Antibody Fv variants against Pseudomonas valyl-tRNA synthetase

The target is valyl-tRNA synthetase from Pseudomonas, possibly a single domain of it: MKKLLILALAVFSLAANADENMNKCKKISAMAGEAMEARQRGDLLEDAMASVGDQSKFSNAVVMKAYGAPIGLSARLKEKAVVEFRNEAFAECYQAFN

The starting Fv, numbered sequentially along each chain: VH: QVQLQESGPGLVKPSETLSLTCTVSGFSVSLNPWHWVRQAPGKGLEWLGVIRTGGKTYYNTPFTSRLTISVDTSKNQFSLKLSSVTAADTAVYYCARLPFILSAHWGQGTLVTVSS VL: EIVLTQSPDFQSVTPKEKVTITCRASQSVYRNLHWYQQKPDQSPKLLIKHAFLLESGIPSRFSGSGSGTDFTLTINSLEAEDAATYYCQQDSGNTVTFGQGTKLEIK

Folding the sequences together gives this model.
């Protein structure tokens, strides 16, 4: 009974961990998008750091990465910058867990 | 996990084109960016260039006229071509995925010697 | 182009001593600065990312600090295995540069 329960919990934990990792990567991607949106709007860095993420070292690093990028010259280029930045963040996160 | 492996000729004649391929394992090469970095014997690291999302390339200024970086998604590879080489191009060449927000991945490096 | 200048170029150090290596950028890179260790015949190894975030598996005696143009890598209590060349790297924007390197030797 305990061995069967442990095996069932282990299999369930693996599936839950995969779902948790994907959800984490989606959250990181969304935060990266918000950071680049703030950059592309020309928001002050201090305001972006206060509003994007949870003010952790990690979220601040993502905001600082976004602020190294140029601001697009058109609405289309601004949108492209946001999409590309969040996709790159997602891809890196996905790779880290696989 | 992501693994990168350089391949190509170790010896190239002056004035010819140096051609290297990086095989990517455990990750899709279509998920940019991908970098090339080199290191001449006894010297520091020198960034050559990158291919980014949409196939857009950025090259270190001295190499803009000689360097081509490309991706072959069917083989999950990306490539370096450096034309008109001289002895100054003798180096260990690395393919890499440099850190975005998390981590870096480097190939093991391959020595290319430019000699007659 | 953003130029990274490291100091010193070379340092011979005694085990268990504190080591400080600096990297100065010619213009602000925010915190988009990373530190690598390279041993002979090996690929560079990431130590510190985004100026101060320790890479997984790197000993806690390594630390980084700085923002903008001035950055520091610190090794608190040097170990013999830390003999290597150290590089800073920036990736603010679409291009990358490396510092010229700092070689550490053990006395």
């Amino acid at each position: 009974m305990k061995k069967l329960l442990i095996l069932a919990l282990a299999v369930f934990s693996l599936a839950a961990n995969a779902d948790e990792n994907m959800n984490k990567c989606k959250k990181i991607s969304a935060m990266a998008g918000e950071a680049m949106e703030a950059r592309q709007r020309g928001d002050l860095l201090e305001d972006a750091m206060a509003s994007v993420g949870d003010q952790s070292k990690f979220s601040n690093a993502v905001v600082m990465k976004a602020y190294g990028a140029p601001i697009g010259l058109s609405a289309r280029l601004k949108e492209k910058a946001v999409v590309e930045f969040r996709n790159e963040a997602f891809a890196e996160c996905y790779q880290a867990f696989n | 996990q992501v693994q990168l492996q350089e391949s190509g000729p170790g010896l190239v004649k002056p004035s010819e084109t140096l051609s290297l391929t990086c095989t990517v394992s455990g990750f899709s090469v279509s998920l940019n960016p991908w970098h090339w970095v080199r290191q001449a014997p006894g010297k520091g690291l020198e960034w050559l260039g990158v291919i980014r999302t949409g196939g857009k390339t950025y090259y270190n200024t001295p190499f803009t006229s000689r360097l081509t970086i490309s991706v072959d998604t069917s083989k999950n590879q990306f490539s370096l071509k450096l034309s008109s080489v001289t002895a100054a191009d003798t180096a260990v060449y690395y393919c890499a995925r440099l850190p975005f927000i998390l981590s870096a991945h480097w190939g093991q490096g391959t020595l290319v010697t430019v000699s007659s | 182009e953003i130029v990274l200048t490291q100091s010193p170029d070379f340092q011979s150090v005694t085990p268990k001593e504190k080591v400080t290596i600096t990297c100065r950028a010619s213009q602000s890179v925010y915190r988009n600065l990373h530190w690598y260790q390279q041993k002979p015949d090996q690929s560079p190894k990431l130590l510190i990312k985004h100026a101060f975030l320790l890479e997984s598996g790197i000993p806690s005696r390594f630390s980084g600090s700085g923002s903008g143009t001035d950055f520091t890598l610190t090794i608190n209590s040097l170990e013999a295995e830390d003999a290597a060349t150290y590089y800073c790297q920036q990736d603010s924007g679409n291009t990358v540069t490396f510092g010229q390197g700092t070689k550490l030797e053990i006395k």

All structures and binding outcomes here are computed predictions, and none comes from an experiment.

Trial 1 puts leucine in place of VL Asn32 and serine in place of VL Gly93. Asn32 hydrogen-bonds to the backbone of target Met64 and lies against Lys65, while Gly93 bonds backbone to backbone with target Gly68. Predicted affinity is far lower than for the starting design, which remains the running best. The complex cannot be modelled reliably. Leucine lacks asparagine's hydrogen-bonding amide, but either mutation could be responsible.

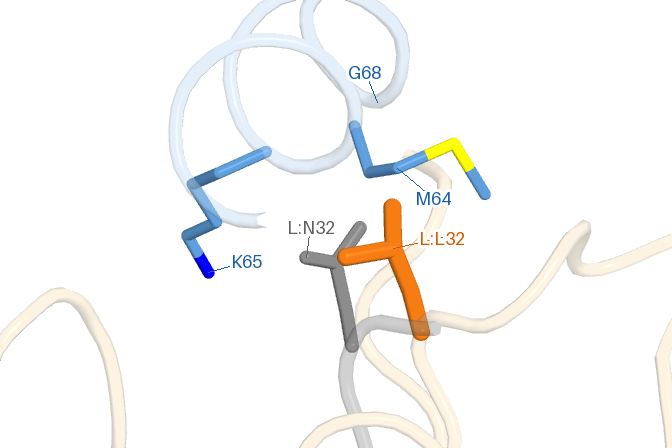
Leucine in place of VL Asn32, with the old side chain gray, the new one orange, and target Met64, Lys65 and Gly68 blue. These views use one predicted model apiece and draw its polar contacts as dashes; a bond that most other predictions lack is treated as absent in the text.

Trial 2 has valine in place of VH Ser103 and threonine in place of VL Tyr30. Ser103 grazes target Glu92, whereas Tyr30 spreads across target Leu45, Met64, Tyr67 and Gly68. The variant scores far below the running best. Its placement on the target is uncertain, though threonine is probably too short to cover the ring's patch.

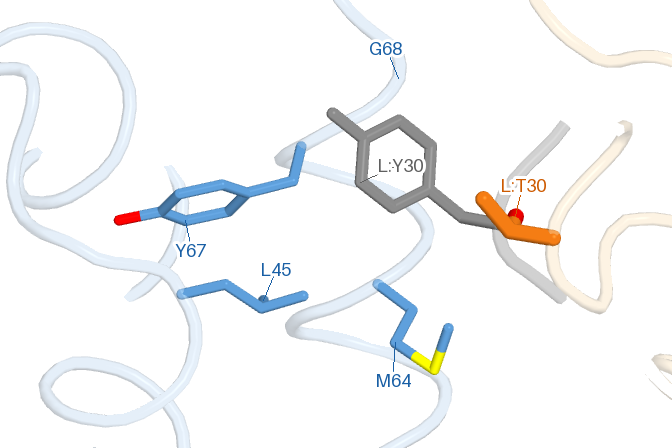
Threonine in place of VL Tyr30, with target Leu45, Met64, Tyr67 and Gly68.

Trial 3 tests aspartate in place of VH Arg97, which brushes target Ala91 and Gln95, and arginine in place of VL Tyr30, the ring over target Leu45 and Met64. The pair is predicted to diminish binding sharply. No dependable structure emerges. Losing the ring may matter, as may adding negative charge near an acidic stretch of the target.

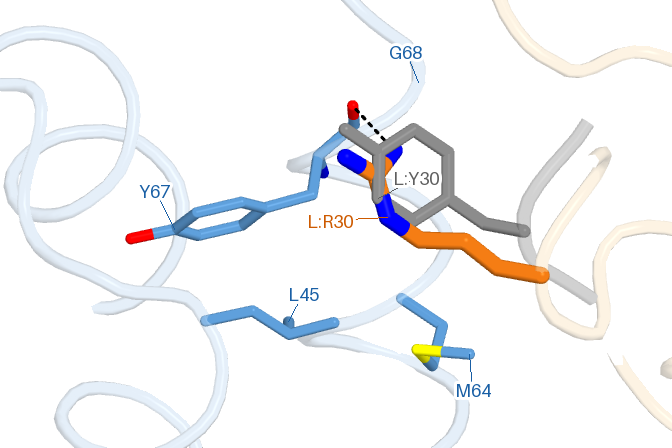
Arginine in place of VL Tyr30, with target Leu45, Met64, Tyr67 and Gly68.

Trial 4 combines tryptophan in place of VH Phe100 with aspartate in place of VL Asn32. Phe100 sits against target Lys65, Phe85, Glu88 and Ala89, and its backbone hydrogen-bonds to Glu92. Asn32 bonds to the backbone of target Met64. This is a much poorer predicted binder than the running best, with no trustworthy bound arrangement. Aspartate's side chain cannot donate a hydrogen bond to a backbone carbonyl, which is one possible cause.

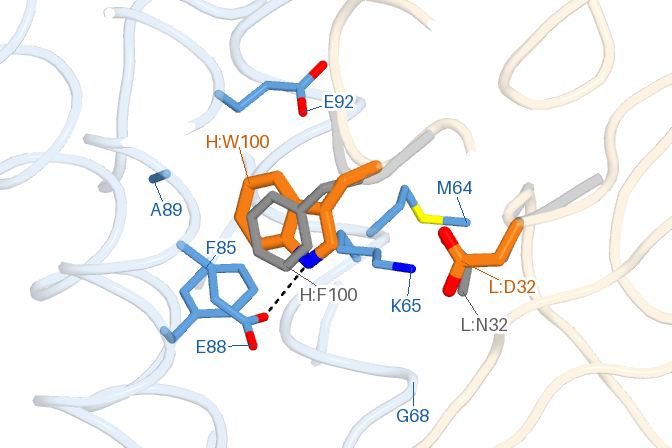
Tryptophan in place of VH Phe100 and aspartate in place of VL Asn32, with target Met64, Lys65, Phe85 and Glu92.

Trial 5 puts tyrosine in place of VH Leu31, which touches target Ala91, and methionine in place of VL Asn32, the partner of target Met64 and Lys65. Predicted affinity is far lower, and the contacts cannot be read with confidence. Methionine also lacks the amide, which may account for the drop, although the bulkier tyrosine could contribute.

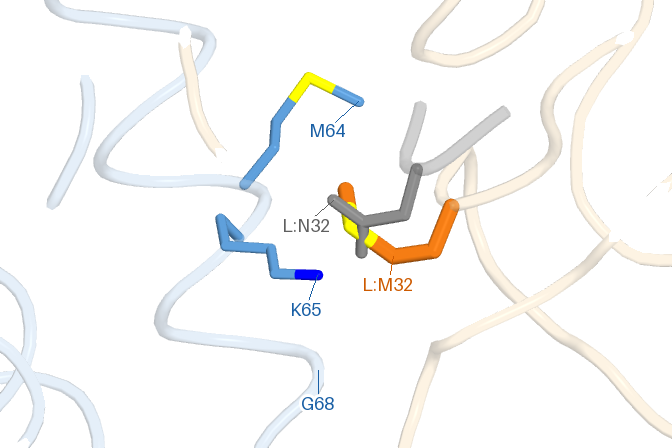
Methionine in place of VL Asn32, with target Met64, Lys65 and Gly68.

Trial 6 pairs tryptophan in place of VH Phe100 with glutamine in place of VL Arg31. Phe100 occupies the patch around target Lys65 and Phe85, and Arg31 rests on target Met64. The variant scores above the running best, and both mutations carry forward. Trp100 keeps the ring's contacts and lies against target Glu92 without the earlier backbone hydrogen bond, while Gln31 still meets Met64. A larger ring or the removal of a charge might help. Since tryptophan is tolerated here, aspartate is the likelier problem in trial 4.

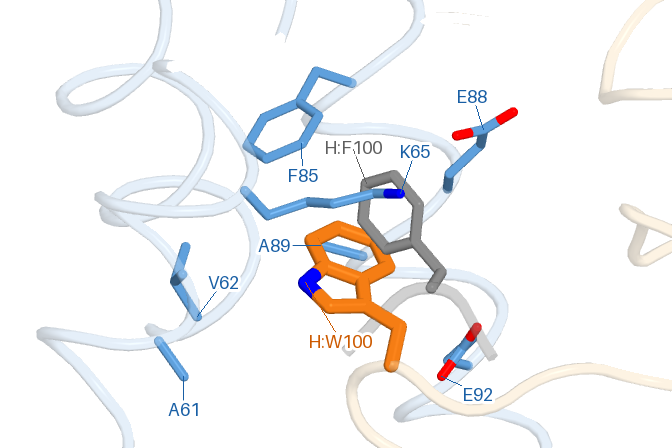
Tryptophan in place of VH Phe100, with target Lys65, Phe85, Glu88, Ala89 and Glu92.

Trial 7 has leucine in place of VH Thr53 and glycine in place of VL Asp91. Thr53 touches target Glu88, and Asp91 holds target Lys65 through a salt bridge and a backbone hydrogen bond. Predicted affinity is about unchanged, and neither mutation is kept. Leu53 still touches Glu88, and Gly91 retains only the backbone bond. Either the salt bridge adds little or leucine offsets its loss.

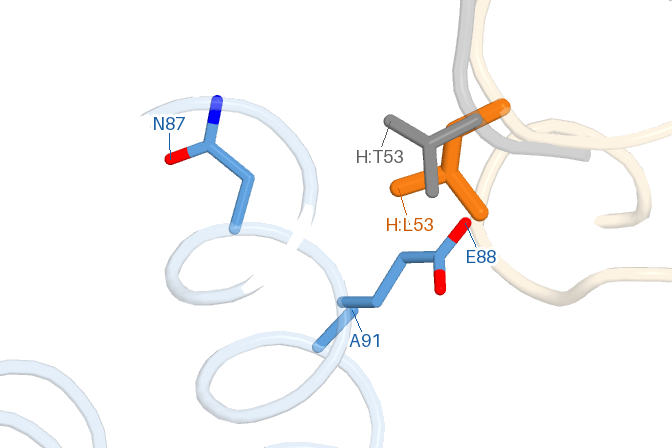
Leucine in place of VH Thr53, with target Asn87, Glu88 and Ala91.

Trial 8 tests phenylalanine in place of VL Gln31 and asparagine in place of VL Leu53, which contact target Met64 and Lys57 respectively. Together they are expected to reduce affinity greatly. Phe31 reaches target Leu45 as well as Met64, and VL Ser92 gains a hydrogen bond to the backbone of target Gly68. However, Asn53 hardly reaches Lys57, VL Tyr30 loses Met64 and Gly68, and VL Asn32 loses a bond to the backbone of target Lys65. The new ring may be displacing its neighbours.

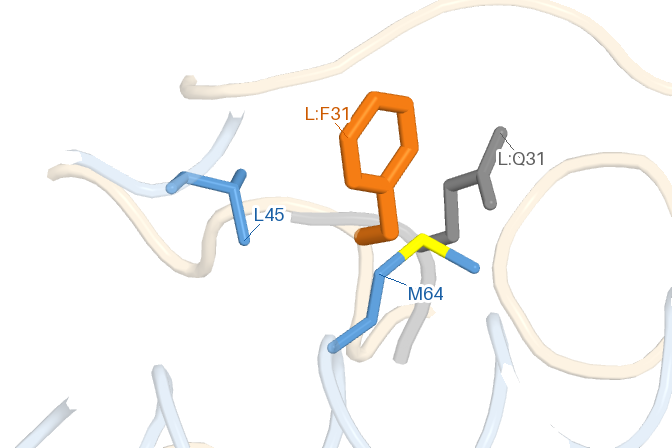
Phenylalanine in place of VL Gln31, with target Leu45 and Met64.

Trial 9 puts methionine in place of VL Leu54, which has no lasting target contact, and threonine in place of VL Gly93, the backbone partner of target Gly68. The variant scores far below the running best. Met54 also makes no consistent contact, while Thr93 loses the hydrogen bond and only skims Gly68. A branched side chain probably disfavors the loop shape that glycine allows.

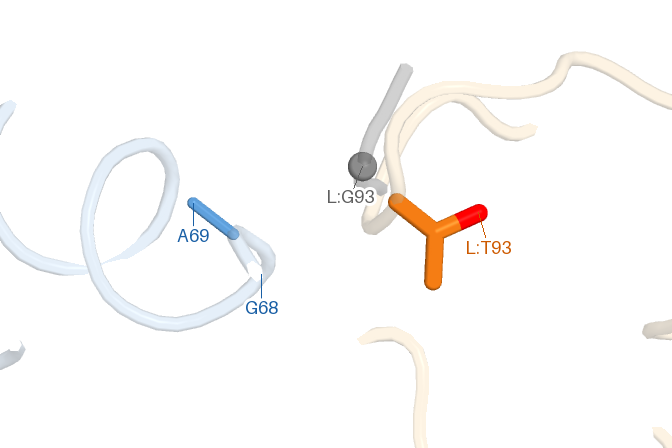
Threonine in place of VL Gly93, with target Gly68 and Ala69.

Trial 10 introduces arginine in place of both VH Thr53, which touches target Glu88, and VL Gln31, which touches target Met64. Predicted affinity is much lower, and the Fv finds no well-defined position. The starting design accommodates VL Arg31, so suspicion falls on VH Arg53. Despite the acidic target residues nearby, it may be too long or be repelled by VH Arg52.

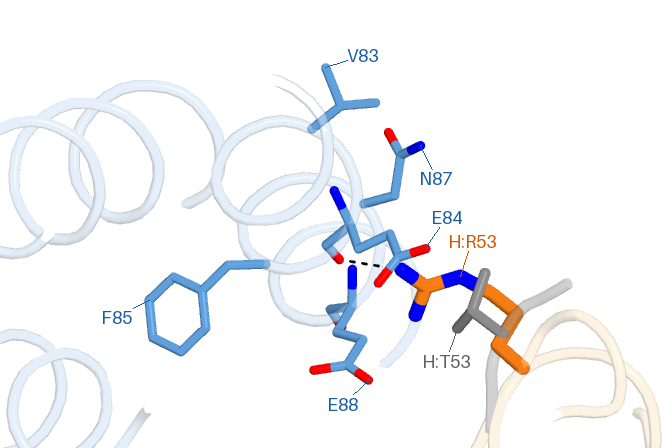
Arginine in place of VH Thr53, with target Glu84, Asn87 and Glu88.

Trial 11 has isoleucine in place of VH Thr53 and threonine in place of VL Phe52. The old residues lie against target Glu88 and Lys57 respectively. The pair is predicted to boost binding, and the variant becomes the running best. Ile53 stays on Glu88, while Thr52 makes only glancing contact with Lys57. Isoleucine may fit better against the carbon portion of the glutamate, but the contacts do not show which mutation helps.

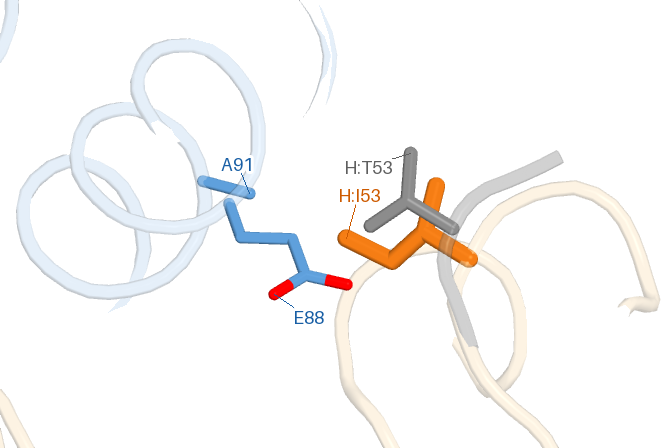
Isoleucine in place of VH Thr53, with target Glu88 and Ala91.

Trial 12 combines tyrosine in place of VH Leu31 with histidine in place of VL Asn32. Leu31 touches target Ala91, and Asn32 hydrogen-bonds to the backbones of target Met64 and Lys65. The result is a far poorer predicted binder whose complex cannot be modelled with confidence. Histidine can donate hydrogen bonds, so size and geometry may also matter here. The tyrosine, shared with trial 5, is an alternative explanation.

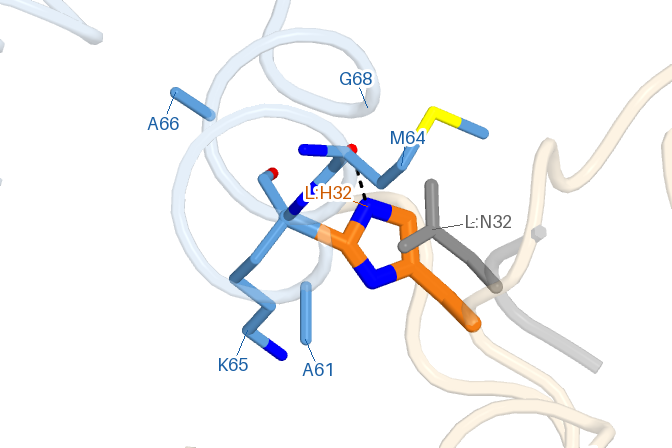
Histidine in place of VL Asn32, with target Ala61, Met64, Lys65 and Gly68.

Trial 13 puts aspartate in place of both VH Phe27 and VH Leu102. Phe27 rests on target Gln95. Leu102 contacts target Glu92 and Ala96, and its backbone hydrogen-bonds to Glu92. The variant scores far below the running best. Asp27 keeps contact with Gln95 and adds a hydrogen bond. Asp102 retains the backbone bond but stops packing against Glu92, and VH Leu31 loses target Ala91. Lost nonpolar surface and repulsion from Glu92 are plausible causes.

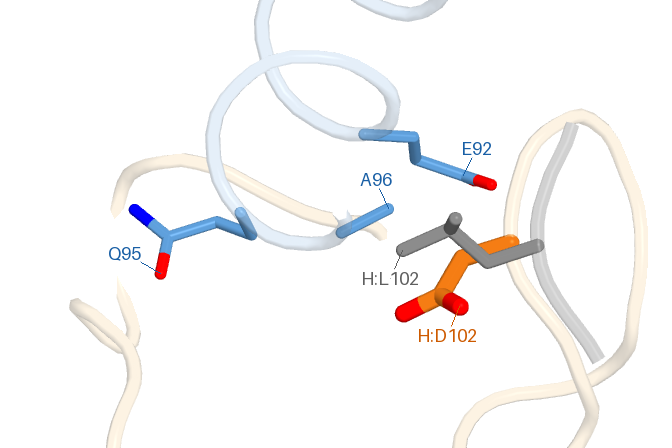
Aspartate in place of VH Leu102, with target Glu92, Gln95 and Ala96.

Trial 14 tests methionine in place of VL Gln31, which meets target Met64, and aspartate in place of VL Leu53, which meets target Lys57. These mutations are expected to reduce affinity substantially. Both positions keep their partners, but aspartate forms no salt bridge with the lysine, and VH Leu31 loses target Ala91. The local contacts do not explain so large a drop.

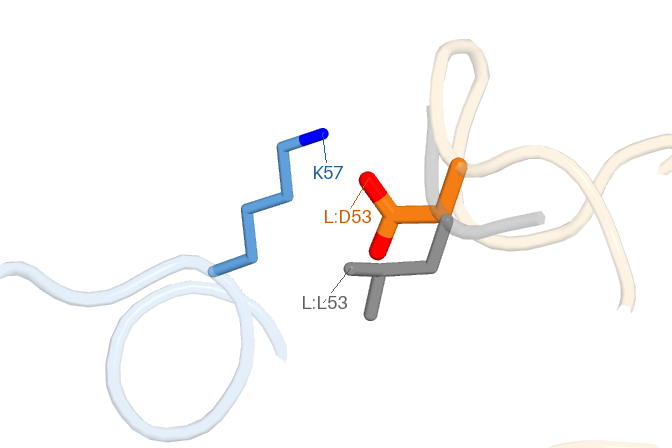
Aspartate in place of VL Leu53, with target Lys57.

Trial 15 has phenylalanine in place of VH Trp100 and threonine in place of VL Leu53. Trp100 covers target Lys65, Phe85, Glu88, Ala89 and Glu92, and Leu53 touches target Lys57. Predicted affinity is higher, so both mutations enter the running best. The restored Phe100 covers the same residues, Thr53 only brushes Lys57, and VH Arg97 gains a salt bridge with Glu92. The smaller ring may let the loop settle differently in this background, though threonine's share cannot be separated.

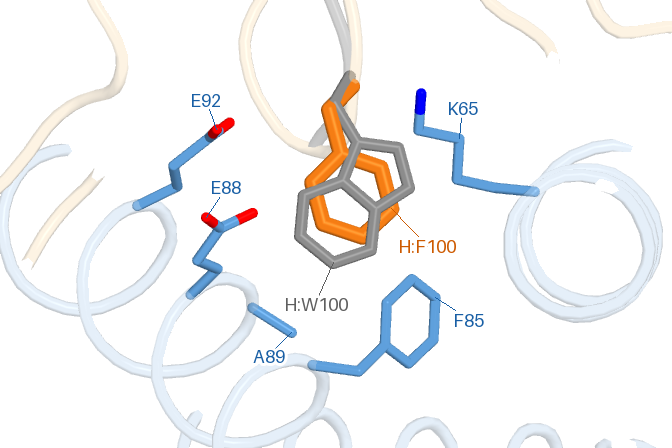
Phenylalanine in place of VH Trp100, with target Lys65, Phe85, Glu88, Ala89 and Glu92.

Trial 16 pairs lysine in place of VH Leu31 with histidine in place of VL Gly93. Leu31 now lies against target Ala91 and Gln95, with a backbone hydrogen bond to the latter, and Gly93 bonds to target Gly68. The variant scores below the running best. Lys31 scarcely reaches either partner. His93 keeps its bond, but VL Asp91 loses its backbone bond to target Lys65. Looser packing in VH and a shifted VL loop could both contribute.

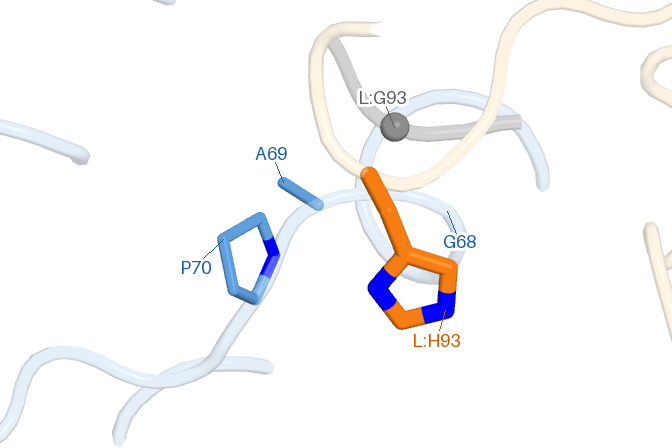
Histidine in place of VL Gly93, with target Gly68, Ala69 and Pro70.

Trial 17 puts leucine in place of VH Arg52, which forms a salt bridge with target Glu88, and threonine in place of VL Ser92, which grazes target Gly68. The pair is predicted to diminish binding steeply. Thr92 sits more fully against Gly68, but Leu52 has no stable contact, and the bridge from VH Arg97 to target Glu92 disappears too. The lost charge pairing probably outweighs the added packing.

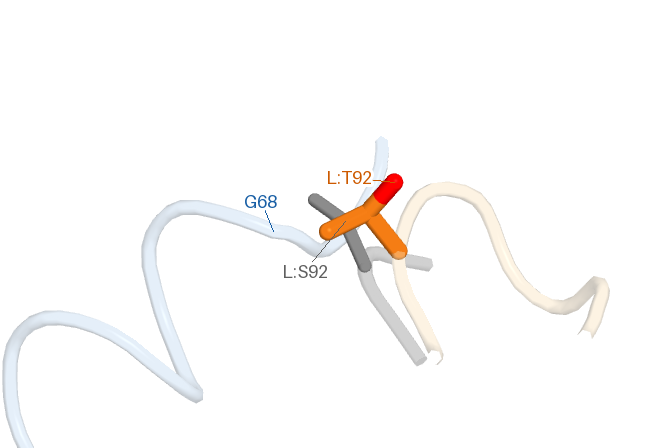
Threonine in place of VL Ser92, with target Gly68.

Trial 18 tests glutamine in place of VH Leu31 and lysine in place of VH Leu102. Leu31 contacts target Ala91 and Gln95, and Leu102 contacts target Glu92 and Ala96. Predicted affinity is far lower than for the running best. Lys102 preserves the leucine's contacts, but Gln31 loses its backbone bond to Gln95 and most of its packing, and VH Arg97 loses its salt bridge. Glutamine may suit the alanine surface poorly, and lysine may disturb the charge pairing at Glu92.

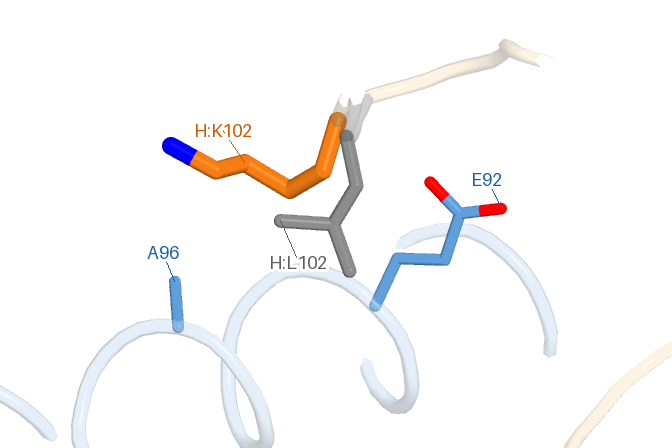
Lysine in place of VH Leu102, with target Glu92 and Ala96.

The best design overall is the variant from trial 15: VH: QVQLQESGPGLVKPSETLSLTCTVSGFSVSLNPWHWVRQAPGKGLEWLGVIRIGGKTYYNTPFTSRLTISVDTSKNQFSLKLSSVTAADTAVYYCARLPFILSAHWGQGTLVTVSS VL: EIVLTQSPDFQSVTPKEKVTITCRASQSVYQNLHWYQQKPDQSPKLLIKHATTLESGIPSRFSGSGSGTDFTLTINSLEAEDAATYYCQQDSGNTVTFGQGTKLEIK

It scores far above the starting design, and its interface is modelled with confidence. It carries isoleucine in place of VH Thr53, glutamine in place of VL Arg31, and threonine in place of both VL Phe52 and VL Leu53.

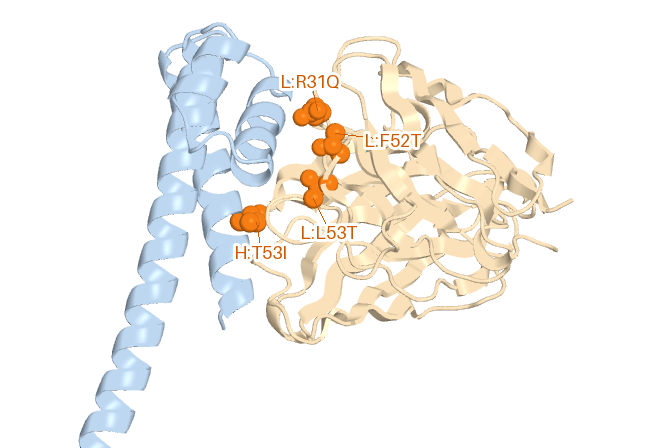
The whole final complex, with the target pale blue, the binder pale orange, and side chains that differ from the start as orange spheres.

Because every trial pairs mutations, the preferences at single positions are inferences. Along the target helix from Phe85 to Ala96, the predictions favor nonpolar packing supported by well-placed positive charges. VH position 100 suits an aromatic ring, with phenylalanine in the best design. VH Ile101 and Leu102 pack against target Glu92 and hydrogen-bond to it through their backbones, while VH Phe27 and Leu31 cover the area around target Gln95. VH Arg52 and Arg97 pair with target Glu88 and Glu92, and VH position 53 suits an uncharged side chain such as isoleucine.

Around target Met64 to Gly68, the predictions favor a broad ring at VL Tyr30, a small amide at VL Asn32 to bond with the target backbone, and glycine at VL position 93. The salt bridge from VL Asp91 may be dispensable, and threonines serve at VL positions 52 and 53 despite little packing against target Lys57.

The predictions argue against replacing VL Tyr30, Asn32 or Gly93, removing VH Arg52 or Arg97, or putting polar or charged side chains at VH positions 31 and 102. They also give no support to phenylalanine or methionine at VL position 31. An opposite charge nearby is not enough, since the variants with arginine at VH position 53 or aspartate at VL position 53 are both much poorer predicted binders.